A binder for this site on lipid A deacylase from Brachymonas had to cover a stretch of β-strands rich in aliphatic and aromatic side chains, with only scattered polar groups. Such a surface offers plenty of hydrophobic area to bury, but greasy contacts have little directionality, so the chemical problem was to settle a helical minibinder into one defined position on it. All structures and binding effects described here were model predictions, and experiments might show something different.

Target sequence: MHSPSLPTGQLRKAFLAALTFTGFTSSACAFDAGIVAGPAVDGDVSKAGIVLGWDHPGEPLWQGKKWHLGLRHEASVSQWLVKQHKDVVEVGYSPVLRLYRNAPPEQGRFFAEASIGLRLLSRTQVTADKNVSSAFQFSDMLGMGYQWGRDAQHTVGLRYQHISNAGIKKPNPGMDFGVLYYQHRF

Starting binder, 65 residues: MSKKEKERKKKEKAAKKTLKKSPAFMFFITLLAGSLSAQYGYPYDDELIDQLVTAFAKILVPPDM

The predicted pose of the binder on its target:
């Protein structure tokens, strides 16, 4: 009995790729992509963007009889459309806690969600009258939505988003958005 | 304290323990605590963390109706 010899270079590359991909696929068994859009509360700014999201892998953070709690990871790029001024590009990451109503597989499920996240802005002078001072911002979100489809393929939701530098630099007027979004799970 | 109230407190304590064992949940709580501290001046300490986790546990185990 003997063991077969291993091709050193190709096998090592394949092993490293498999480890990377396995870690990625283990972490990302539920990727989704989505669009988000909505106005700022003051009405001078609107945003639209794309979001890549995935559920934190494993069991729910907490499971009850009627509800369960999950964590999501969201990476986003949005454009702020500013009347008669240059647009702003927003990139960010948000962990999102979602509290789902338990439901049979064939039914959709309502959820509530909360998020604290981070944003970077391409410019700090957003309008003629509003300077948010720092490219770095916090993103606070509260929302609700509905998820349906055989593999939870479809999610729609509504979020209030507050963006603020948390007083790191003044002035800190903040920016509030009301947004709608759709997410499609692959 | 009534029997129902004792049972609810027991469930609440169990939910709190489950949440505190979750690294993912505690990561979220850390970010939330940091944001609250920066925005509203709450001291960033173990008491703020405990109060936030307790609040979530109470939401997950509401009072009986």
């Amino acid at each position: 009995m003997h063991s077969p010899s291993l091709p050193t270079g190709q096998l090592r590359k394949a092993f490293l790729a498999a480890l990377t991909f396995t870690g990625f696929t283990s972490s990302a068994c539920a990727f989704d992509a989505g669009i988000v859009a909505g106005p700022a509360v003051d009405g001078d700014v609107s945003k639209a963007g794309i979001v890549l999201g995935w559920d934190h892998p494993g069991e729910p953070l907490w499971q009850g009889k009627k509800w369960h709690l999950g964590l999501r990871h969201e990476a986003s790029v949005s454009q702020w459309l500013v009347k008669q001024h240059k647009d702003v590009v927003e990139v960010g990451y948000s962990p999102v806690l979602r509290l789902y109503r338990n439901a049979p597989p064939e039914q959709g499920r309502f959820f509530a969600e909360a998020s604290i996240g981070l944003r970077l802005l391409s410019r700090t002078q957003v309008t003629a009258d509003k300077n948010v001072s720092s490219a770095f911002q916090f993103s606070d979100m509260l929302g609700m939505g509905y998820q349906w489809g055989r593999d939870a393929q479809h999610t729609v939701g509504l979020r209030y988003q507050h963006i603020s530098n948390a007083g790191i630099k003044k002035p800190n007027p903040g920016m509030d958005f009301g947004v709608l979004y759709y997410q499609h799970r692959f | 304290m009534s029997k129902k109230e004792k049972e609810r407190k027991k469930k609440e304590k169990a939910a709190k323990k489950t949440l505190k064992k979750s690294p993912a949940f505690m990561f979220f709580i850390t970010l939330l605590a940091g944001s609250l501290s920066a925005q509203y001046g709450y001291p960033y300490d173990d008491e703020l963390i405990d109060q936030l986790v307790t609040a979530f546990a109470k939401i997950l185990v509401p009072p009986d109706m």

In the starting model, binder helix 2 supplied most of the interface through A24, F25, F27, F28, L31, L32 and Q39, with support from T18 in helix 1 and from F56 and L60 in helix 3. Each candidate was made by mutating the current lead, initially this starting binder, and was compared with it.

The first candidate, F28->Y, ranked far lower than the starting design. In helix 2, F28 had rested against target P95, L97, A114 and S115, whereas the tyrosine variant could not be placed with confidence. Tyrosine keeps the ring but adds a hydroxyl, which is costly to bury without a hydrogen-bond partner, and in this sequence it may not have found one.

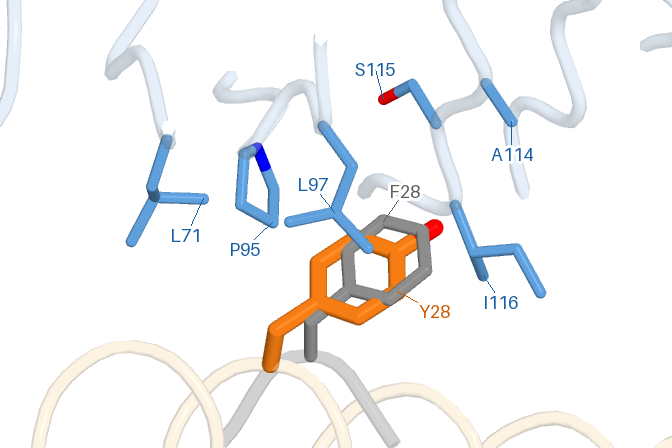
F28->Y near target P95, L97, A114 and S115, with the old side chain in gray, the new one in orange and target residues in blue. Dashes in these pictures mark polar contacts in a single prediction; the text follows the consensus of the predictions, so the two can differ.

I59->Q, in helix 3, was expected to hurt severely. I59 had made no persistent contact with the target, so lost contacts did not explain why the glutamine variant lacked a reliable binding mode. One possibility was that the isoleucine helped to hold the binder's own helices together.

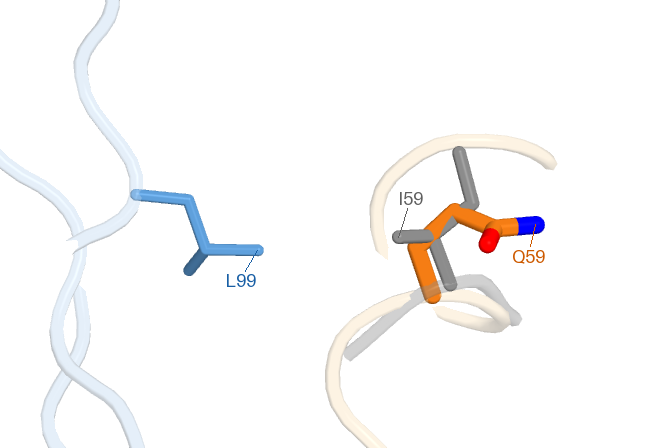
I59->Q near target L99, with the variant superimposed on the earlier design's pose.

With T18->I in helix 1, the design ranked lower. Threonine had lain against target W62, and after the mutation the binder's position became uncertain. Both side chains are β-branched, so the extra bulk or the missing hydroxyl may have mattered. Greater hydrophobicity beside a tryptophan brought no predicted benefit here.

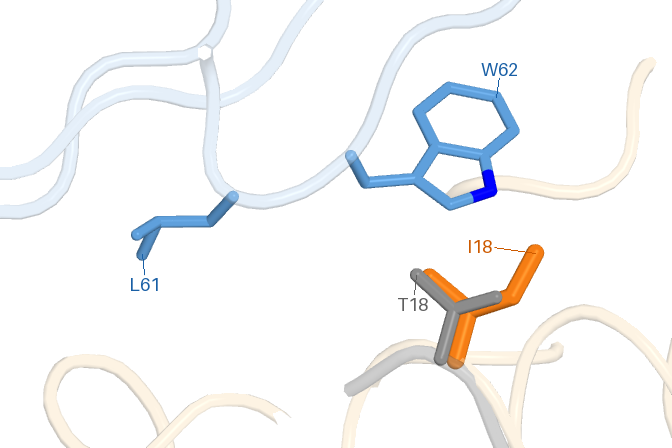
T18->I beside target L61 and W62.

The pair F25->Q + I59->A ranked far below the current lead. F25 had covered a leucine patch formed by target L61, L69 and L97, and the variant had no well-defined placement. A polar amide is a poor chemical match for leucines, but because I59 was shortened at the same time, the loss could not be assigned to either mutation.

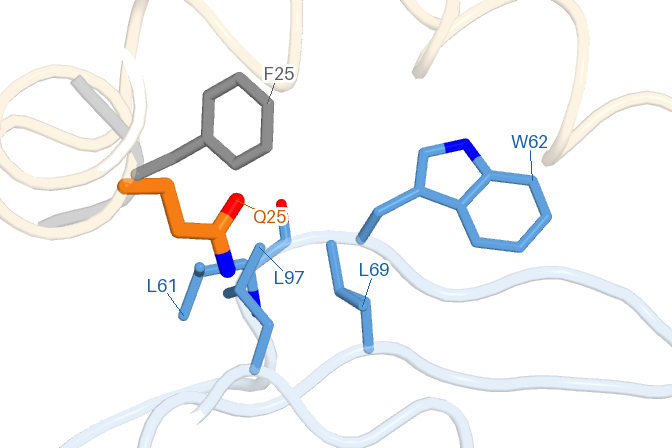
F25->Q among target L61, W62, L69 and L97, overlaid on the earlier pose.

L19->W + A24->Q + L31->M was expected to hurt greatly. Binder L19 had only grazed target L61, W62 and L69, while A24 had sat against target H56 and L31 against target P95. No dependable complex emerged for the variant. The much larger side chains at positions 19 and 24 may have crowded the interface, although none of these mutations was tested alone.

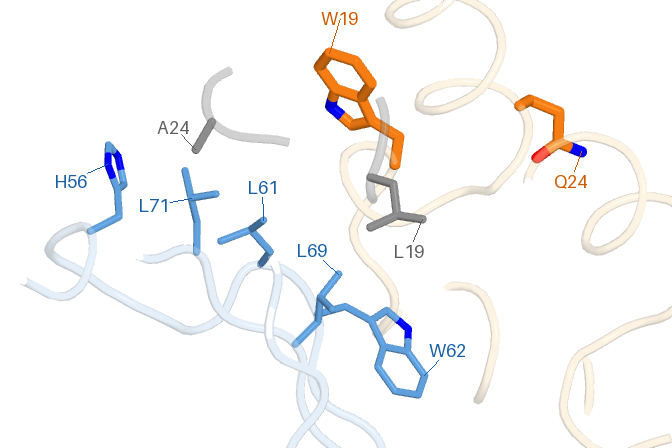
A24->Q and L19->W near target H56, L61, W62 and L69, overlaid on the earlier pose.

The single mutation F28->M ranked far lower. The phenyl ring's packing around target P95 and L97 gave way to an uncertain binding mode. Methionine is hydrophobic too, but flexible, which suggested that this spot favored the flat, rigid face of an aromatic ring.

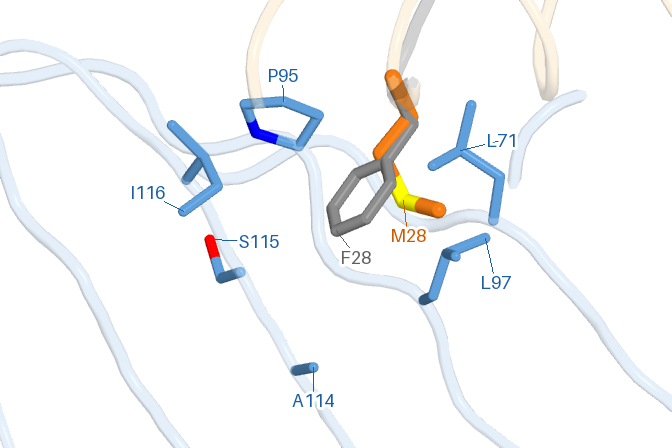
F28->M near target P95, L97, A114 and S115, overlaid on the earlier pose.

A candidate carrying F25->Y + L32->P + Q39->I, all in helix 2, also ranked far lower. F25 had contacted the target's leucine patch, L32 had met target I116, and Q39 had hydrogen-bonded to target D140 while touching A166. The variant could not be positioned reliably. Each mutation had a plausible cost: tyrosine brings a hydroxyl toward leucines, proline disrupts a helix, and an isoleucine side chain cannot donate a hydrogen bond to aspartate.

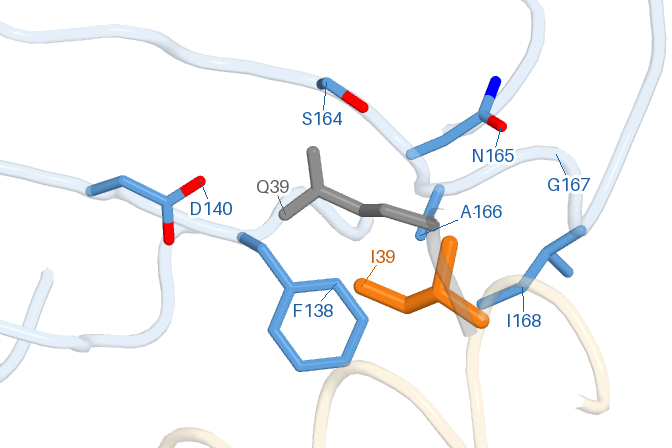
Q39->I near target F138, D140 and A166, overlaid on the earlier pose.

F27->W, in helix 2, ranked far higher and became the current lead. Phenylalanine had contacted target Y93 and P95, and tryptophan kept both while reaching target L71 and H73. The broader indole ring appeared to suit this mixed aromatic and aliphatic surface by spanning more of it. Nearby packing shifted as well, with binder F28 gaining a contact with target I116 and binder L31 losing its contact with target P95. As the only mutation in the candidate, it could be credited with the gain.

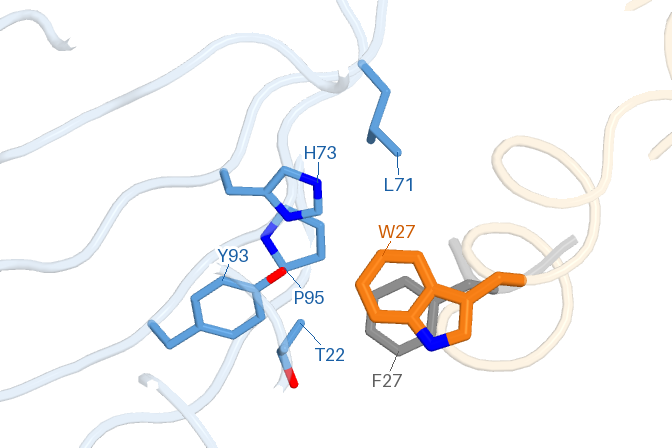
F27->W with target L71, H73, Y93 and P95.

On the W27 background, A38->I + P43->V + P62->A was expected to help, and all three mutations were carried forward. Position 38 in helix 2 touched target F138 both before and after, and the larger isoleucine may have covered that ring more fully. Binder positions 43, in a loop, and 62, in helix 3, had no lasting target contact in either form. Replacing their prolines could have eased the local backbone geometry, but the separate contributions remained unresolved.

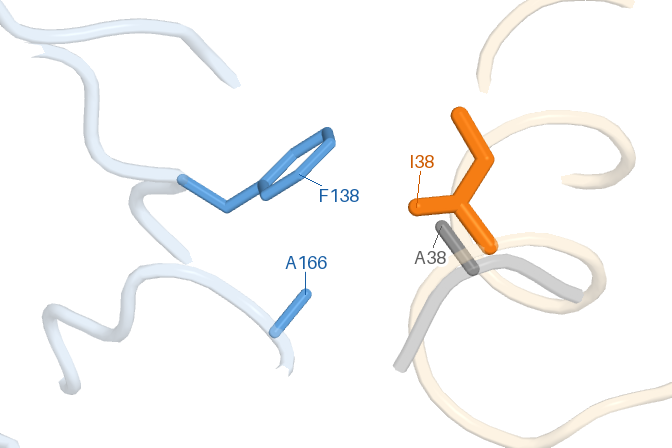
A38->I beside target F138 and A166.

A15->G + F56->S + L60->A ranked far below this new lead. A15 in helix 1 had brushed target W62, while in helix 3 F56 had leaned on target L97 and L60 on target W62 and L99. With all three side chains cut back, the model gave no trustworthy placement. Loss of hydrophobic bulk from helix 3 was a likely cause, and glycine may also have loosened helix 1.

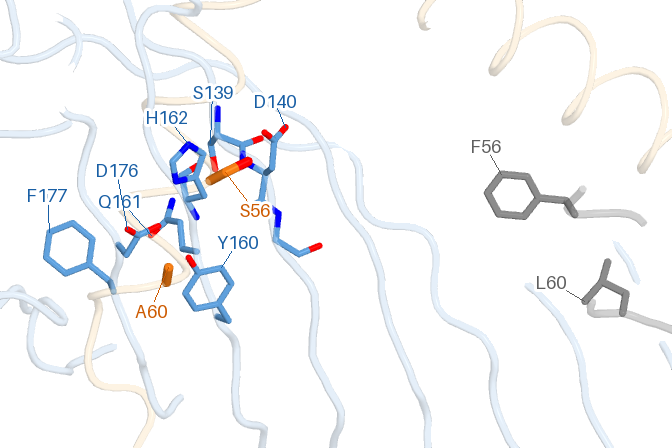
L60->A and F56->S overlaid on the earlier pose, with target residues including D140, M141, Y160 and F177.

The combination A24->G + F28->Y + I38->L was expected to hurt substantially. In the current lead, A24 contacted target H56 and L61, F28 contacted target P95, L97 and I116, and I38 contacted target F138. The variant's pose was too uncertain for new contacts to be read. Glycine removes a packing methyl group and tends to destabilize helices, and leucine changes the shape offered to F138, but neither effect could be separated from that of the tyrosine.

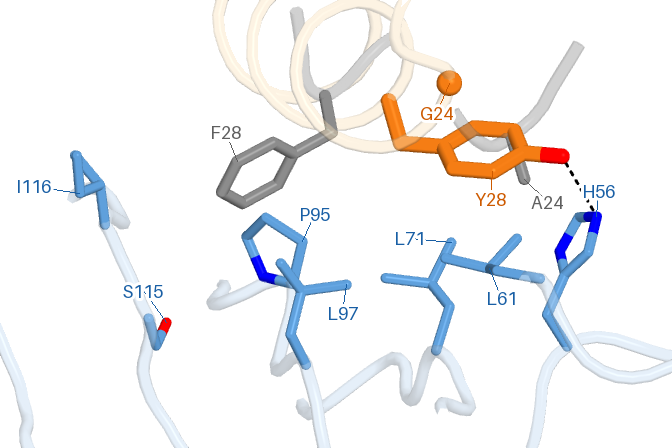
F28->Y and A24->G with target H56, L61, P95, L97 and I116.

D64->I, at the end of helix 3, ranked about level with the current lead and was not kept. Aspartate had formed a salt bridge with target K66, whereas isoleucine made only glancing contact with target W67. The charge pair therefore seemed to contribute little, as is common for salt bridges open to solvent, or else the new contact offset its loss.

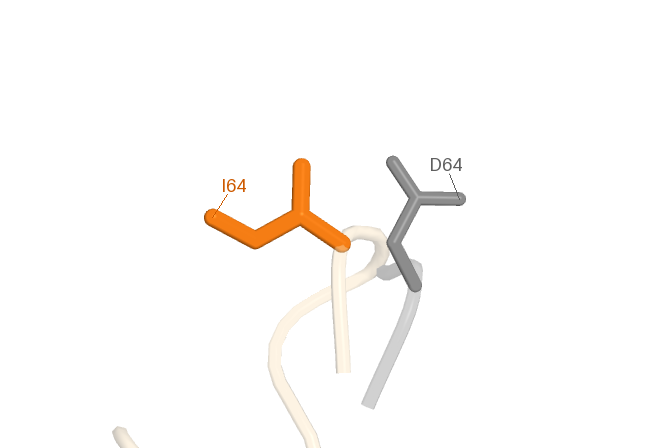
D64->I with the old binder superimposed on the new pose and no target residue close enough to be drawn.

Combining F25->T + F28->M gave a candidate that ranked far lower. F25 had lain against target L61 and L69, and F28 against target P95, L97 and I116. Without these rings, no convincing complex was predicted. The result agreed with the earlier methionine at position 28, and the short, polar threonine may have added a penalty by leaving the leucines uncovered.

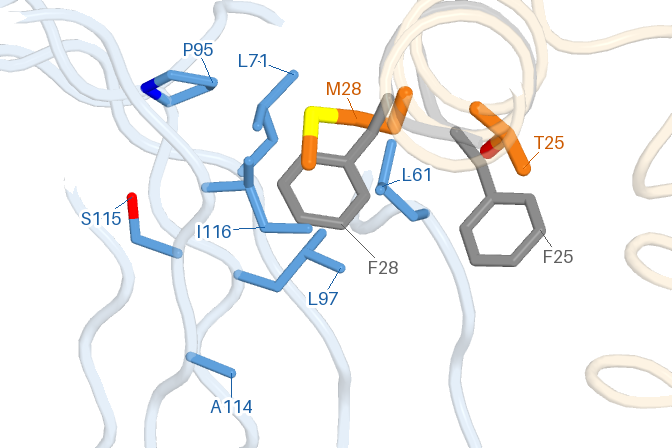
F28->M and F25->T with target L61, P95, L97 and I116.

A24->R + M65->I was expected to hurt badly. A24 had fitted against target H56 and L61. The binder's terminal M65 had touched target W67 and L99 and shared a main-chain hydrogen bond with target K66. The variant's binding mode was unresolved. A long, charged arginine probably suited the alanine's space poorly, and a β-branched isoleucine might not have matched methionine's reach. The candidates with glutamine, glycine or arginine at position 24 all ranked far lower, though each carried other mutations.

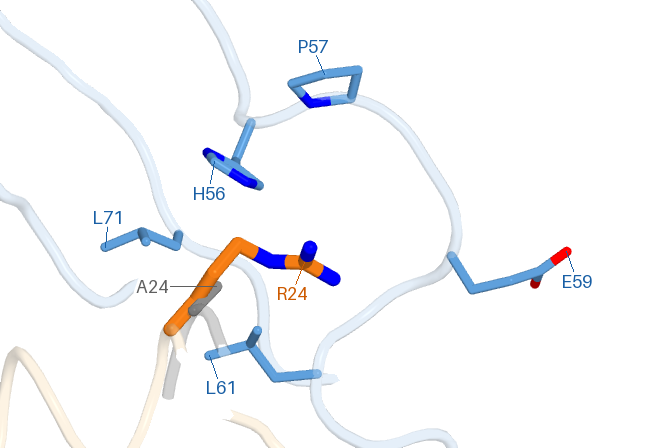
A24->R near target H56, P57, E59 and L61.

With F25->Y + L60->I, the design ranked far below the current lead. F25 had packed against target L61 and L69, and L60 against target W62 and L99, but the variant had no secure position on the target. An unpaired hydroxyl among leucines, or β-branching in helix 3, could have been responsible. As with the other replacements of F25, added polarity came alongside another mutation, so the preference for phenylalanine remained an inference.

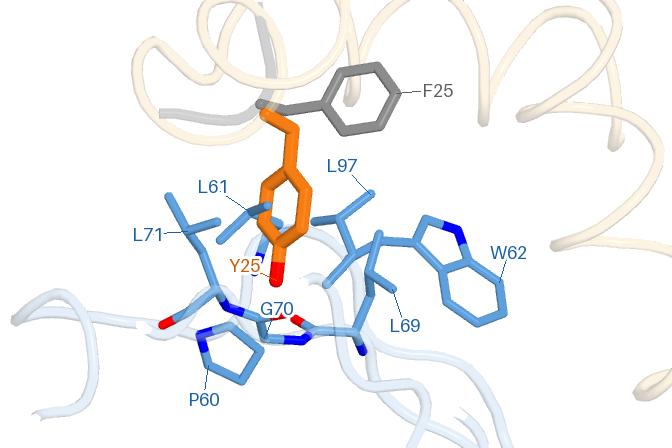
F25->Y near target L61, W62, L69 and L97, overlaid on the earlier pose.

F28->Y + P63->A ranked higher and became the current lead. Y28 retained the ring's packing against target P95, L97 and I116 and added a hydrogen bond to the backbone of I116. In helix 3, P63 had lacked a stable target contact, whereas A63 formed a hydrogen bond through its backbone to target W67. Binder D64 also gained packing against target W62 and G64 and a hydrogen bond to the backbone of target K65.

Replacing proline frees a backbone amide and relaxes the chain, which may have let the binder's tail settle along the target. Tyrosine at position 28 had ranked far lower both alone in the starting design and together with A24->G + I38->L. Its hydroxyl may have found a partner only in a suitable background, or P63->A may have outweighed a continuing cost. The gain could be attributed only to the pair.

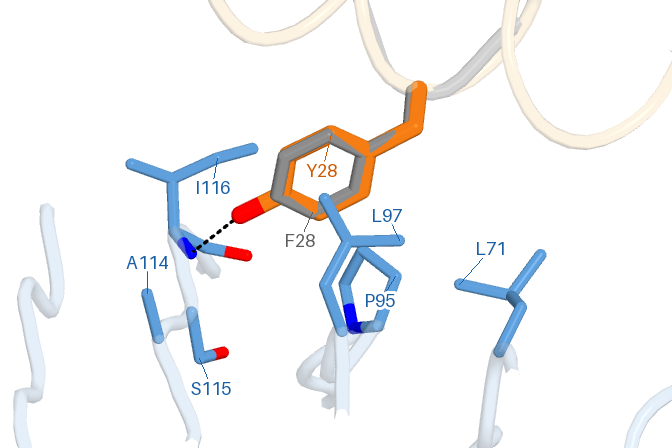
F28->Y with target P95, L97, S115 and I116.

This candidate was the best design overall and ranked far higher than the start, with a confidently predicted interface. It carried F27->W + F28->Y + A38->I + P43->V + P62->A + P63->A.

Final binder: MSKKEKERKKKEKAAKKTLKKSPAFMWYITLLAGSLSIQYGYVYDDELIDQLVTAFAKILVAADM

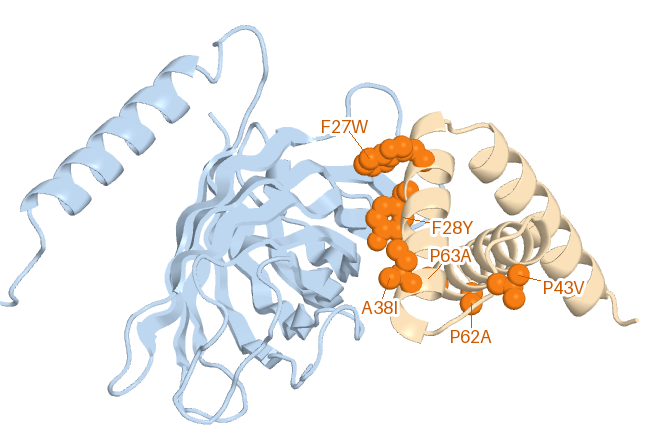
The whole final complex, with the target in pale blue, the binder in pale orange and side chains that differ from the start as orange spheres.

Taken together, the predictions favored a binder whose helix 2 presented a cluster of aromatic rings to the target's strands. The clearest gain came from tryptophan at position 27, spanning target L71, H73, Y93 and P95. Phenylalanine was favored at 25, against target L61 and L69, and an aromatic ring at 28, over target P95, L97 and I116. Tyrosine served there only in the design that also had A63 and showed a hydrogen bond to the I116 backbone. Around this cluster, the best binder had a small alanine at 24, aliphatic side chains at 32 and 38 against target I116 and F138, and glutamine at 39 to pair with target D140. Binder T18, F56 and L60 covered target W62, L97 and L99, and a proline-free tail hydrogen-bonded along target K65 to W67.

The predictions disfavored methionine at binder position 28, isoleucine at 18 and glutamine at 59, even though I59 had no regular contact with the target. With less certainty, because the mutations came in groups, they also argued against polar groups at 25, bulky residues at 24, glycine or proline within the contacting helices, and smaller side chains at 56 and 60.